Target, ATP synthase subunit delta from Bacillota: MRAGKLARRYAQALAELAAERGLLDPVQEQAQLLAGVLDEEPTLLMELDDDRIPREERLGRLRELFGERFSPLFYHFLRLVLEKGRATLLPEICAEVPRAIDRLKGVVEADVVTAAPLAEEQREAVRTRLEAITGRAVRLAVREDPGLLGGVVVRLGDLVMDGSVATRLKRLEDRLKLGRSGTGEMG

Starting binder, a 64-residue minibinder: DNLTVEEYEIIIQILADAWFKVGDIEKALKESGGSKEIQYQLSEILEALFFLVDIYLRKKREAQ

A model of the two together, with the target as the first chain:
């Protein structure tokens, strides 16, 4: 849909400006908060989209609801969206902001599939390893799959890193073959 | 466009500052009931500035 493309353009530009001003984290939080309220209160979006209501009155409603929780940059952005008559894009814009921020940070999303829940220490170890390999910051999307025999499978785009039991058994087999050739004693 | 990273940073700062300043002017004009034609032109400029910041930030990253 055309709205999806325009919404992505707004989200990307907002993220770029937020990065320039050192406001990425606040803007991401503000977009998420607005998205949540718009989802819970559909009449708010209808009011924001009502061009019969003066823009400053609609902005006033937003200031009443959110106050200083929204930065001046975010209010300035909302003013632009309302002036262009594109309030109905706000849910899509807010949903796209985290993705736009990831693109700016060079953050790579890694799909991690495990047989059992990862402890926080294990999550950190995986993230650190992937960051060392890729040279980029990594966000983990962790899922459990009881069908795995054990271990962890990580997917980064086309690259798959299989830490499963099957892979570990293969590594052990390879070590035993090397050990046999290199020593007179079996390990 | 073979600008340096520093030159891109200068342009980006100017565009972002303009976006805020023109936005404040547009708000004041709208509140005072000023010319509808000027209000429209400022609105178009605001959107252009907003997207130009994005374009120049991408150009800066490509130059790094």
């Amino acid at each position: 849909m055309r709205a999806g493309k325009l919404a992505r353009r707004y989200a990307q530009a907002l993220a770029e400006l937020a990065a320039e001003r050192g406001l990425l984290d606040p803007v991401q939080e503000q977009a998420q908060l607005l998205a949540g309220v718009l989802d819970e209160e559909p009449t708010l979006l209808m009011e924001l989209d009502d061009d019969r209501i003066p823009r400053e009155e609609r902005l006033g409603r937003l200031r009443e609801l959110f106050g200083e929780r929204f930065s001046p940059l975010f209010y300035h952005f909302l003013r632009l969206v309302l002036e262009k008559g594109r309030a109905t894009l706000l849910p899509e814009i807010c949903a796209e902001v985290p993705r736009a921020i990831d693109r700016l940070k060079g953050v790579v999303e890694a799909d991690v599939v495990t047989a059992a829940p990862l402890a926080e220490e294990q999550r950190e170890a995986v993230r650190t390893r992937l960051e060392a390999i890729t040279g980029r910051a990594v966000r983990l999307a962790v899922r459990e799959d009881p069908g795995l025999l054990g271990g962890v499978v990580v997917r980064l785009g086309d690259l798959v890193m299989d830490g499963s039991v099957a892979t570990r058994l293969k590594r052990l087999e390879d070590r035993l073959k090397l050990g046999r050739s290199g020593t007179g004693e079996m390990g | 466009d073979n600008l340096t990273v520093e030159e891109y940073e200068i342009i980006i700062q100017i565009l972002a500052d303009a976006w805020f300043k023109v936005g404040d002017i547009e708000k004041a004009l709208k509140e005072s009931g000023g010319s509808k034609e000027i209000q429209y032109q400022l609105s178009e400029i605001l959107e252009a500035l907003f997207f130009l910041v994005d374009i120049y930030l991408r150009k800066k990253r490509e130059a790094q």

The site lies on the target's helices. It combines hydrophobic residues (Y10, A13, L14, L17, L73, F77, L80) with polar and charged ones, including E16, E20, R21, H76, R79, E83, K84 and R86. All structures and binding effects here come from prediction, and none has been measured. Each round makes replacements in the binder and compares the variant with the running best, initially the starting design, which the modelling cannot place on the target with confidence.

Round 1 combines E31A in the binder's first helix with E44D and F51K in its second. The predicted verdict is destabilizing for binding. Neither version settles into a reliable pose, so contacts cannot explain the difference. The starting design stays.

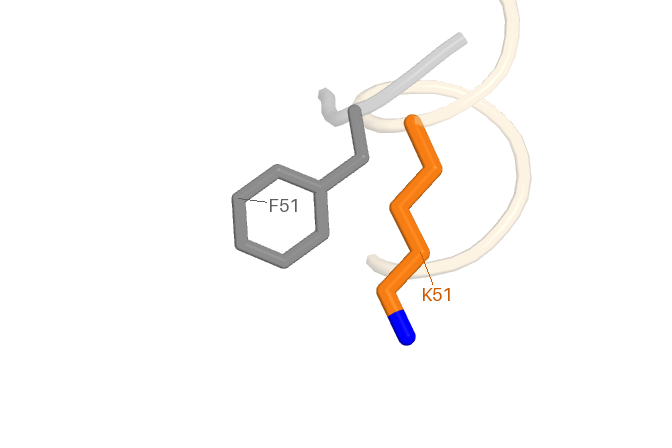
F51K, with the old binder laid onto the new pose and no target residue near enough to draw; close-ups show old side chains in gray, new ones in orange and target residues in blue. Throughout, dashed lines are the polar contacts of just the one model drawn; the text goes by what most predictions agree on, which may be fewer bonds.

Round 2 tries A16M in the first helix. What it does, by prediction, is leave binding about as it was. The binder's placement remains uncertain with either residue, and the replacement is not kept.

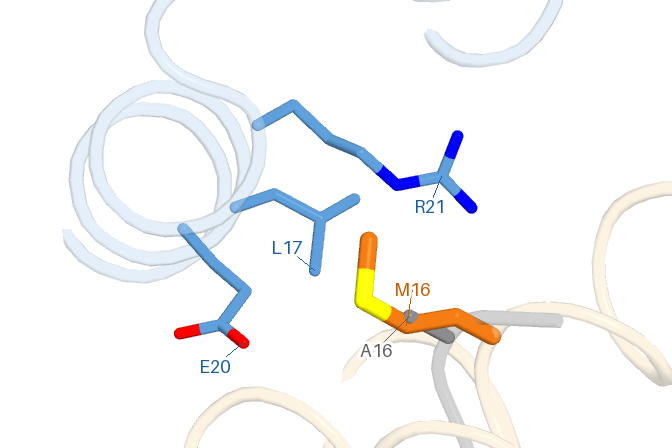
A16M with target residues L17, E20 and R21.

In round 3, D54A in the second helix is a predicted improvement for binding. The binder now has a credible pose, with A54 resting against the target's A13 and E16. An aspartate here would probably bring its negative charge close to E16 and be costly to shield from water, whereas alanine is small, neutral and comfortable in a helix. D54A is carried forward.

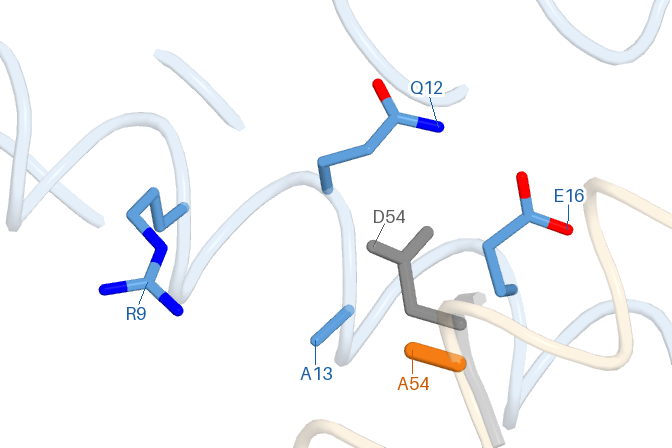
D54A with target residues R9, Q12, A13 and E16.

For round 4's F50K variant, we'd expect binding to be much weaker than the running best's. The binder's F50, in the second helix, nestles among the target's Y10, A13, L14, L17, F77 and L80. With lysine, the pose becomes uncertain again. The likely reason is that a flexible, charged chain is a poor substitute for an aromatic ring in a hydrophobic pocket. F50 stays.

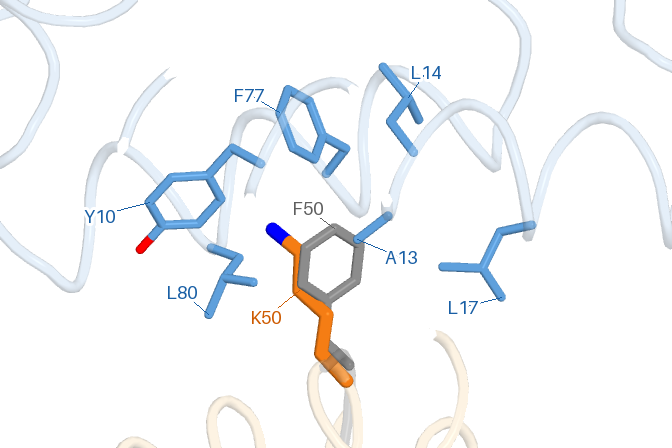
F50K laid onto the earlier design's pose, with target residues Y10, A13, L14, L17, F77 and L80.

Given K27Q and L57V in round 5, the variant is expected to surpass the running best. In the first helix, K27 sits near the target's R79, positive against positive, while neutral Q27 touches and hydrogen-bonds to the target's E56. In the second, V57 keeps leucine's contacts with the target's E16 and E20. Elsewhere, the binder's I12 gains contact with target E20, and its R61 leaves target L104. Relief of charge repulsion is a plausible explanation, but the two replacements are not tested separately. Both are kept.

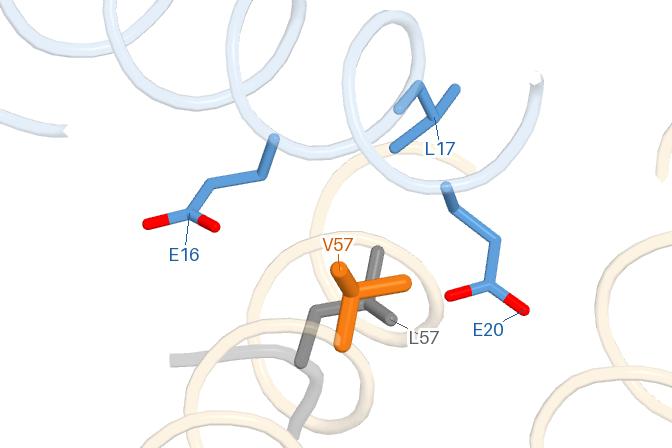
L57V with target residues E16, L17 and E20.

Round 6 applies A16M to the current running best, and the predicted verdict is strongly stabilizing for binding. Alanine only grazes the target's R21, while methionine reaches across its L17, E20 and R21. The binder's W19 also gains contact with target F77 and a backbone hydrogen bond with H76, and its F20 meets target L73. Methionine seems to fill a gap between a leucine and the carbon stems of two charged residues.

Compare round 2, where this replacement made little predicted difference. Extra packing presumably pays only once the rest of the binder is seated. A16M is carried forward.

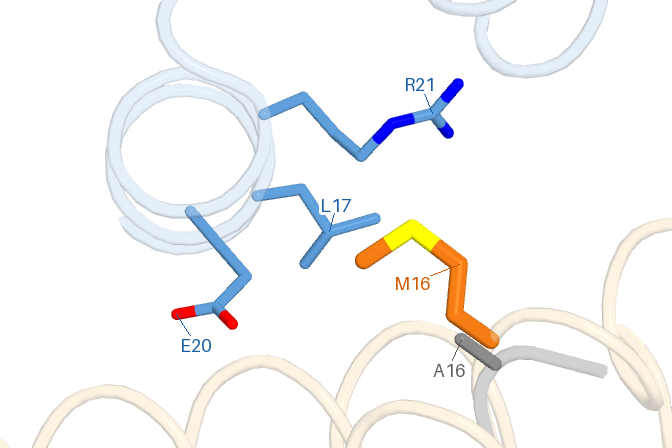
A16M with target residues L17, E20 and R21.

Round 7 makes W19F, G23S and E26L, all in the first helix. Together they are predicted to boost binding. W19 contacts the target's L17, L73, H76 and F77, and the smaller F19 retains only H76. Where glycine scarcely reaches the target, S23 lies against H76 and hydrogen-bonds to both it and R79. L26 gives up glutamate's salt bridge with target R55, but turns a like-charge encounter with E83 into a packing contact.

Target R79 also gains a salt bridge with the binder's D24 and loses a hydrogen bond with its Q27. The new polar bonds and reduced repulsion may outweigh the losses, though no single replacement can take the credit. All three are kept.

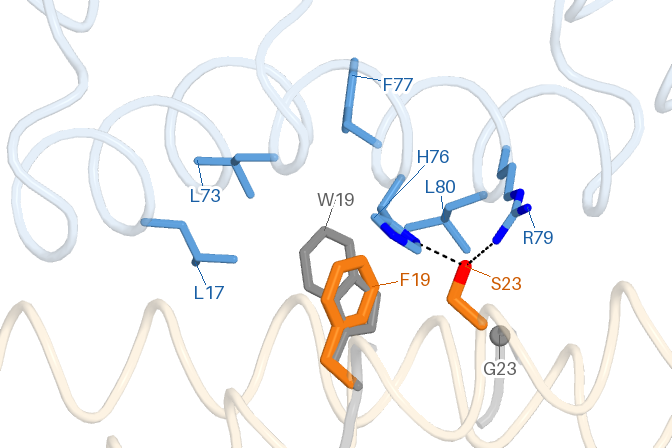
W19F and G23S with target residues L17, L73, H76, F77, R79 and L80.

In round 8, the pair F20L and E47D is a large predicted setback for binding. F20, in the first helix, touches the target's R21, L73 and H76, but leucine reaches only H76. E47, in the second, hydrogen-bonds to the target's Y10, lies against L80 and K84, and forms salt bridges with K84 and R86. Aspartate, one carbon shorter, loses the L80 contact and the K84 bridge. The binder's S23 and K30 also lose packing against target H76 and R55, respectively. Even conservative replacements can apparently cost too much reach, and neither is kept.

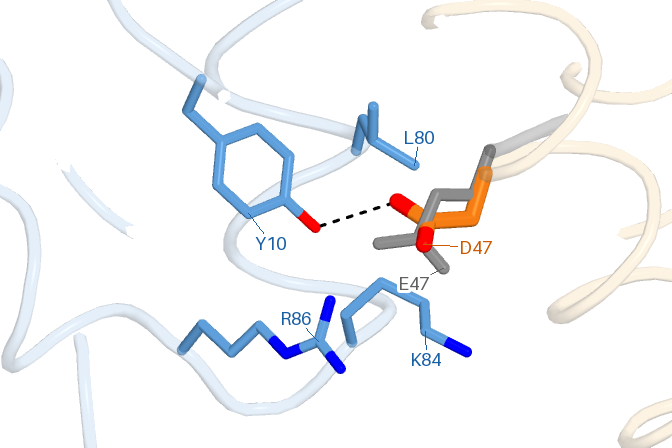
E47D with target residues Y10, L80, K84 and R86.

Given F20K and E47T in round 9, the variant is expected to fall far short of the running best. It no longer docks convincingly. Lysine would put a positive charge near the target's R21, and threonine cannot form glutamate's salt bridges. Either could be responsible, and both are dropped.

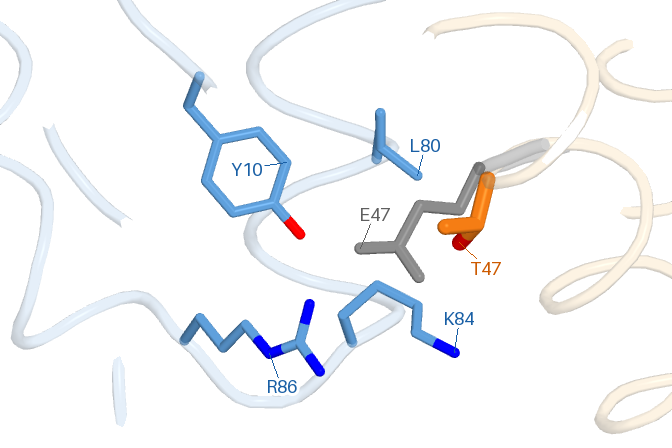
E47T laid onto the earlier design's pose, with target residues Y10, L80, K84 and R86.

Round 10 pairs F19P with E44F. The predicted verdict is strongly destabilizing for binding, and the pose is again unreliable. Proline removes the ring that rests on the target's H76 and may kink the first helix. In the second helix, phenylalanine cannot replace E44's salt bridge with target K84. Their separate costs are unknown, and the running best stands.

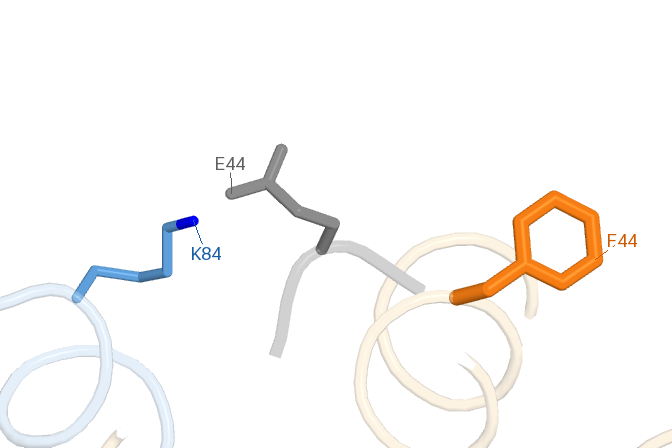
E44F laid onto the earlier design's pose, with target residue K84.

Round 11 tries M16D, which is predicted to reduce binding sharply. Aspartate gains a salt bridge with the target's R21 but forfeits methionine's packing across L17, E20 and R21. Although the binder's R58 now meets target E16, its I12 and F20 lose contact with target E20 and L73, and its S23 loses the hydrogen bond to H76. Along with round 6, this suggests that the position needs nonpolar bulk more than a complementary charge. M16 stays.

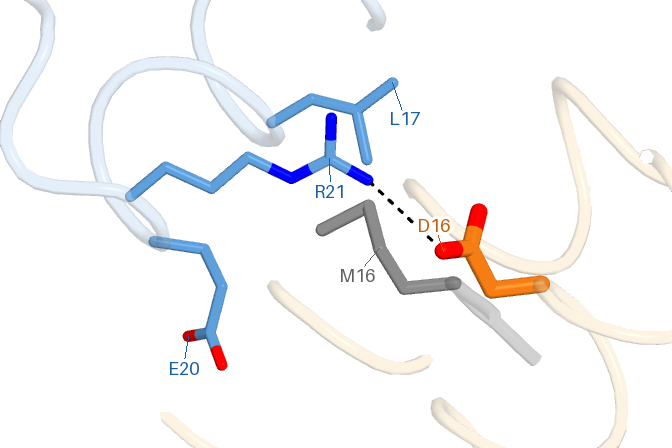
M16D with target residues L17, E20 and R21.

In round 12, the combination of E31Q, S43N and E47D is a major predicted setback for binding. Q31 removes a like-charge pairing with the target's E56. N43, in the second helix, keeps serine's contact with target E83 and adds a hydrogen bond to its backbone. However, D47 loses the target's L80 and both salt bridges, to K84 and R86, and the binder's S23 no longer packs against H76. Position 47 is the natural suspect, given rounds 8 and 9, but it is never changed alone. None of the three is kept.

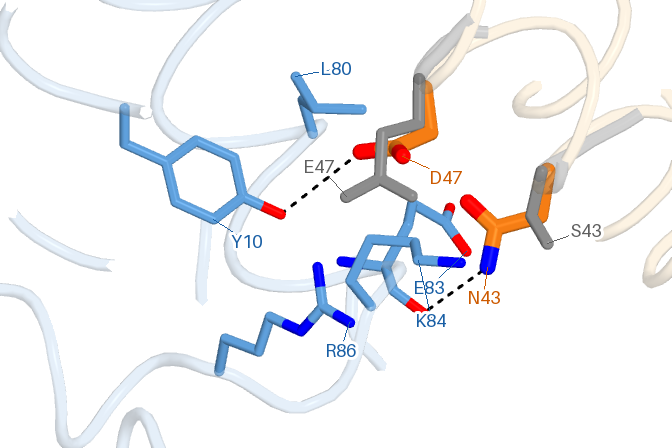
E47D and S43N with target residues Y10, L80, E83, K84 and R86.

For round 13's R58A variant, we'd expect binding on par with the running best's. Both side chains merely brush the target's E16, so this second-helix position appears to contribute little, despite arginine's complementary charge. R58 stays.

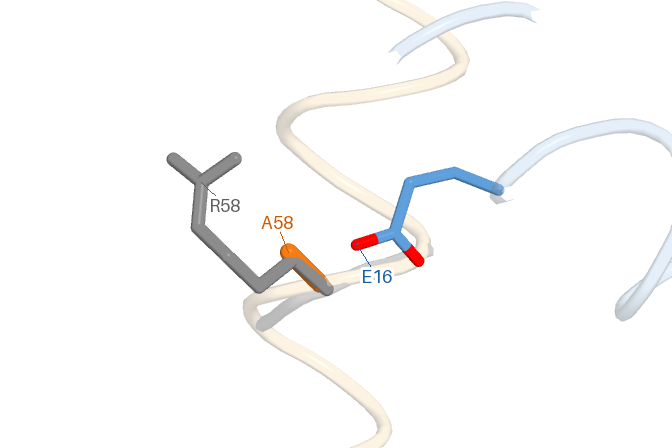
R58A with target residue E16.

Given F50T and K60L in round 14, the variant is expected to bind far more weakly than the running best. No dependable pose remains. Threonine is probably too small and polar for the pocket that F50 fills, and leucine removes K60's salt bridge with the target's E20. Round 4 shows that replacing F50 alone can be this damaging, so the cost of K60L is unresolved. Both are dropped.

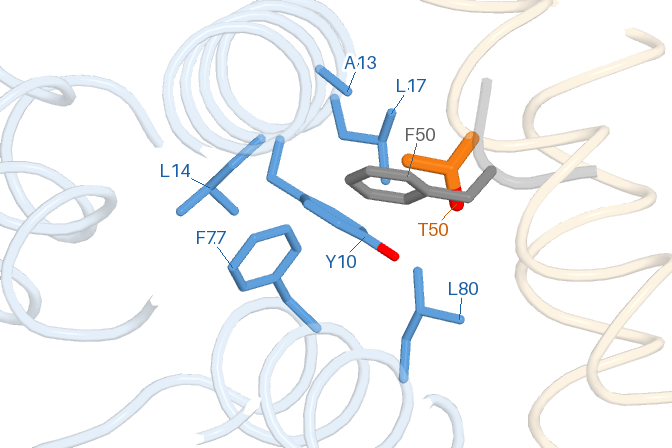
F50T laid onto the earlier design's pose, with target residues Y10, A13, L14, L17, F77 and L80.

Round 15 makes L26A, and the predicted verdict is roughly neutral for binding. Leucine's contact with the target's E83 disappears, and alanine only skims R55. That packing therefore seems dispensable: if E26L helped in round 7, it may have done so by removing the glutamate. L26 stays.

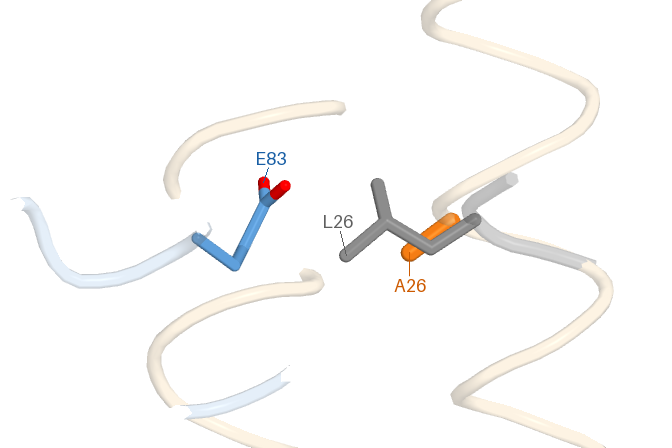
L26A with target residue E83.

The overall best is the round 7 design, carrying A16M, W19F, G23S, E26L, K27Q, D54A and L57V. It has a confidently modelled interface and is predicted to bind far better than the start.

Final binder: DNLTVEEYEIIIQILMDAFFKVSDILQALKESGGSKEIQYQLSEILEALFFLVAIYVRKKREAQ

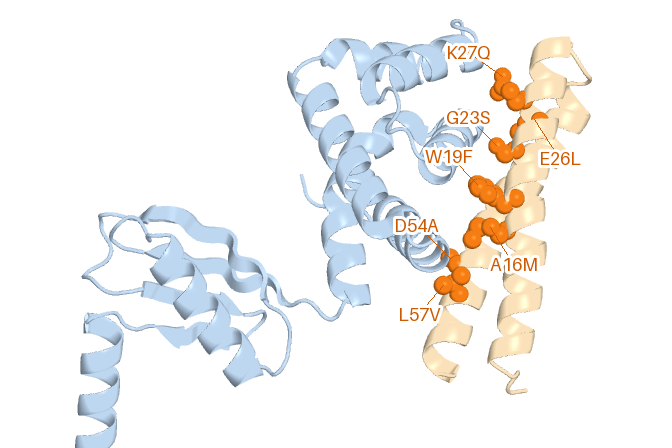
The final complex, with the target in pale blue, the binder in pale orange and side chains that differ from the start as orange spheres.

For this target, the predictions favor a binder with two hydrophobic anchors: an aromatic F50 in the pocket formed by the target's Y10, A13, L14, L17, F77 and L80, and a long, nonpolar M16 across its L17, E20 and R21. They also favor a small, neutral residue at binder position 54, facing target A13 and E16.

With evidence only from combined replacements, they support an aromatic F20 against target L73 and H76, a hydrogen-bonding S23 beside H76 and R79, a neutral Q27 near R79, and a full-length glutamate at 47 to reach K84 and R86. Binder positions 26 and 58 tolerate alanine. The changes to avoid are charged replacements at 16 or 50, an aspartate at 54 and, more tentatively, shorter side chains at 20 or 47 and a proline at 19.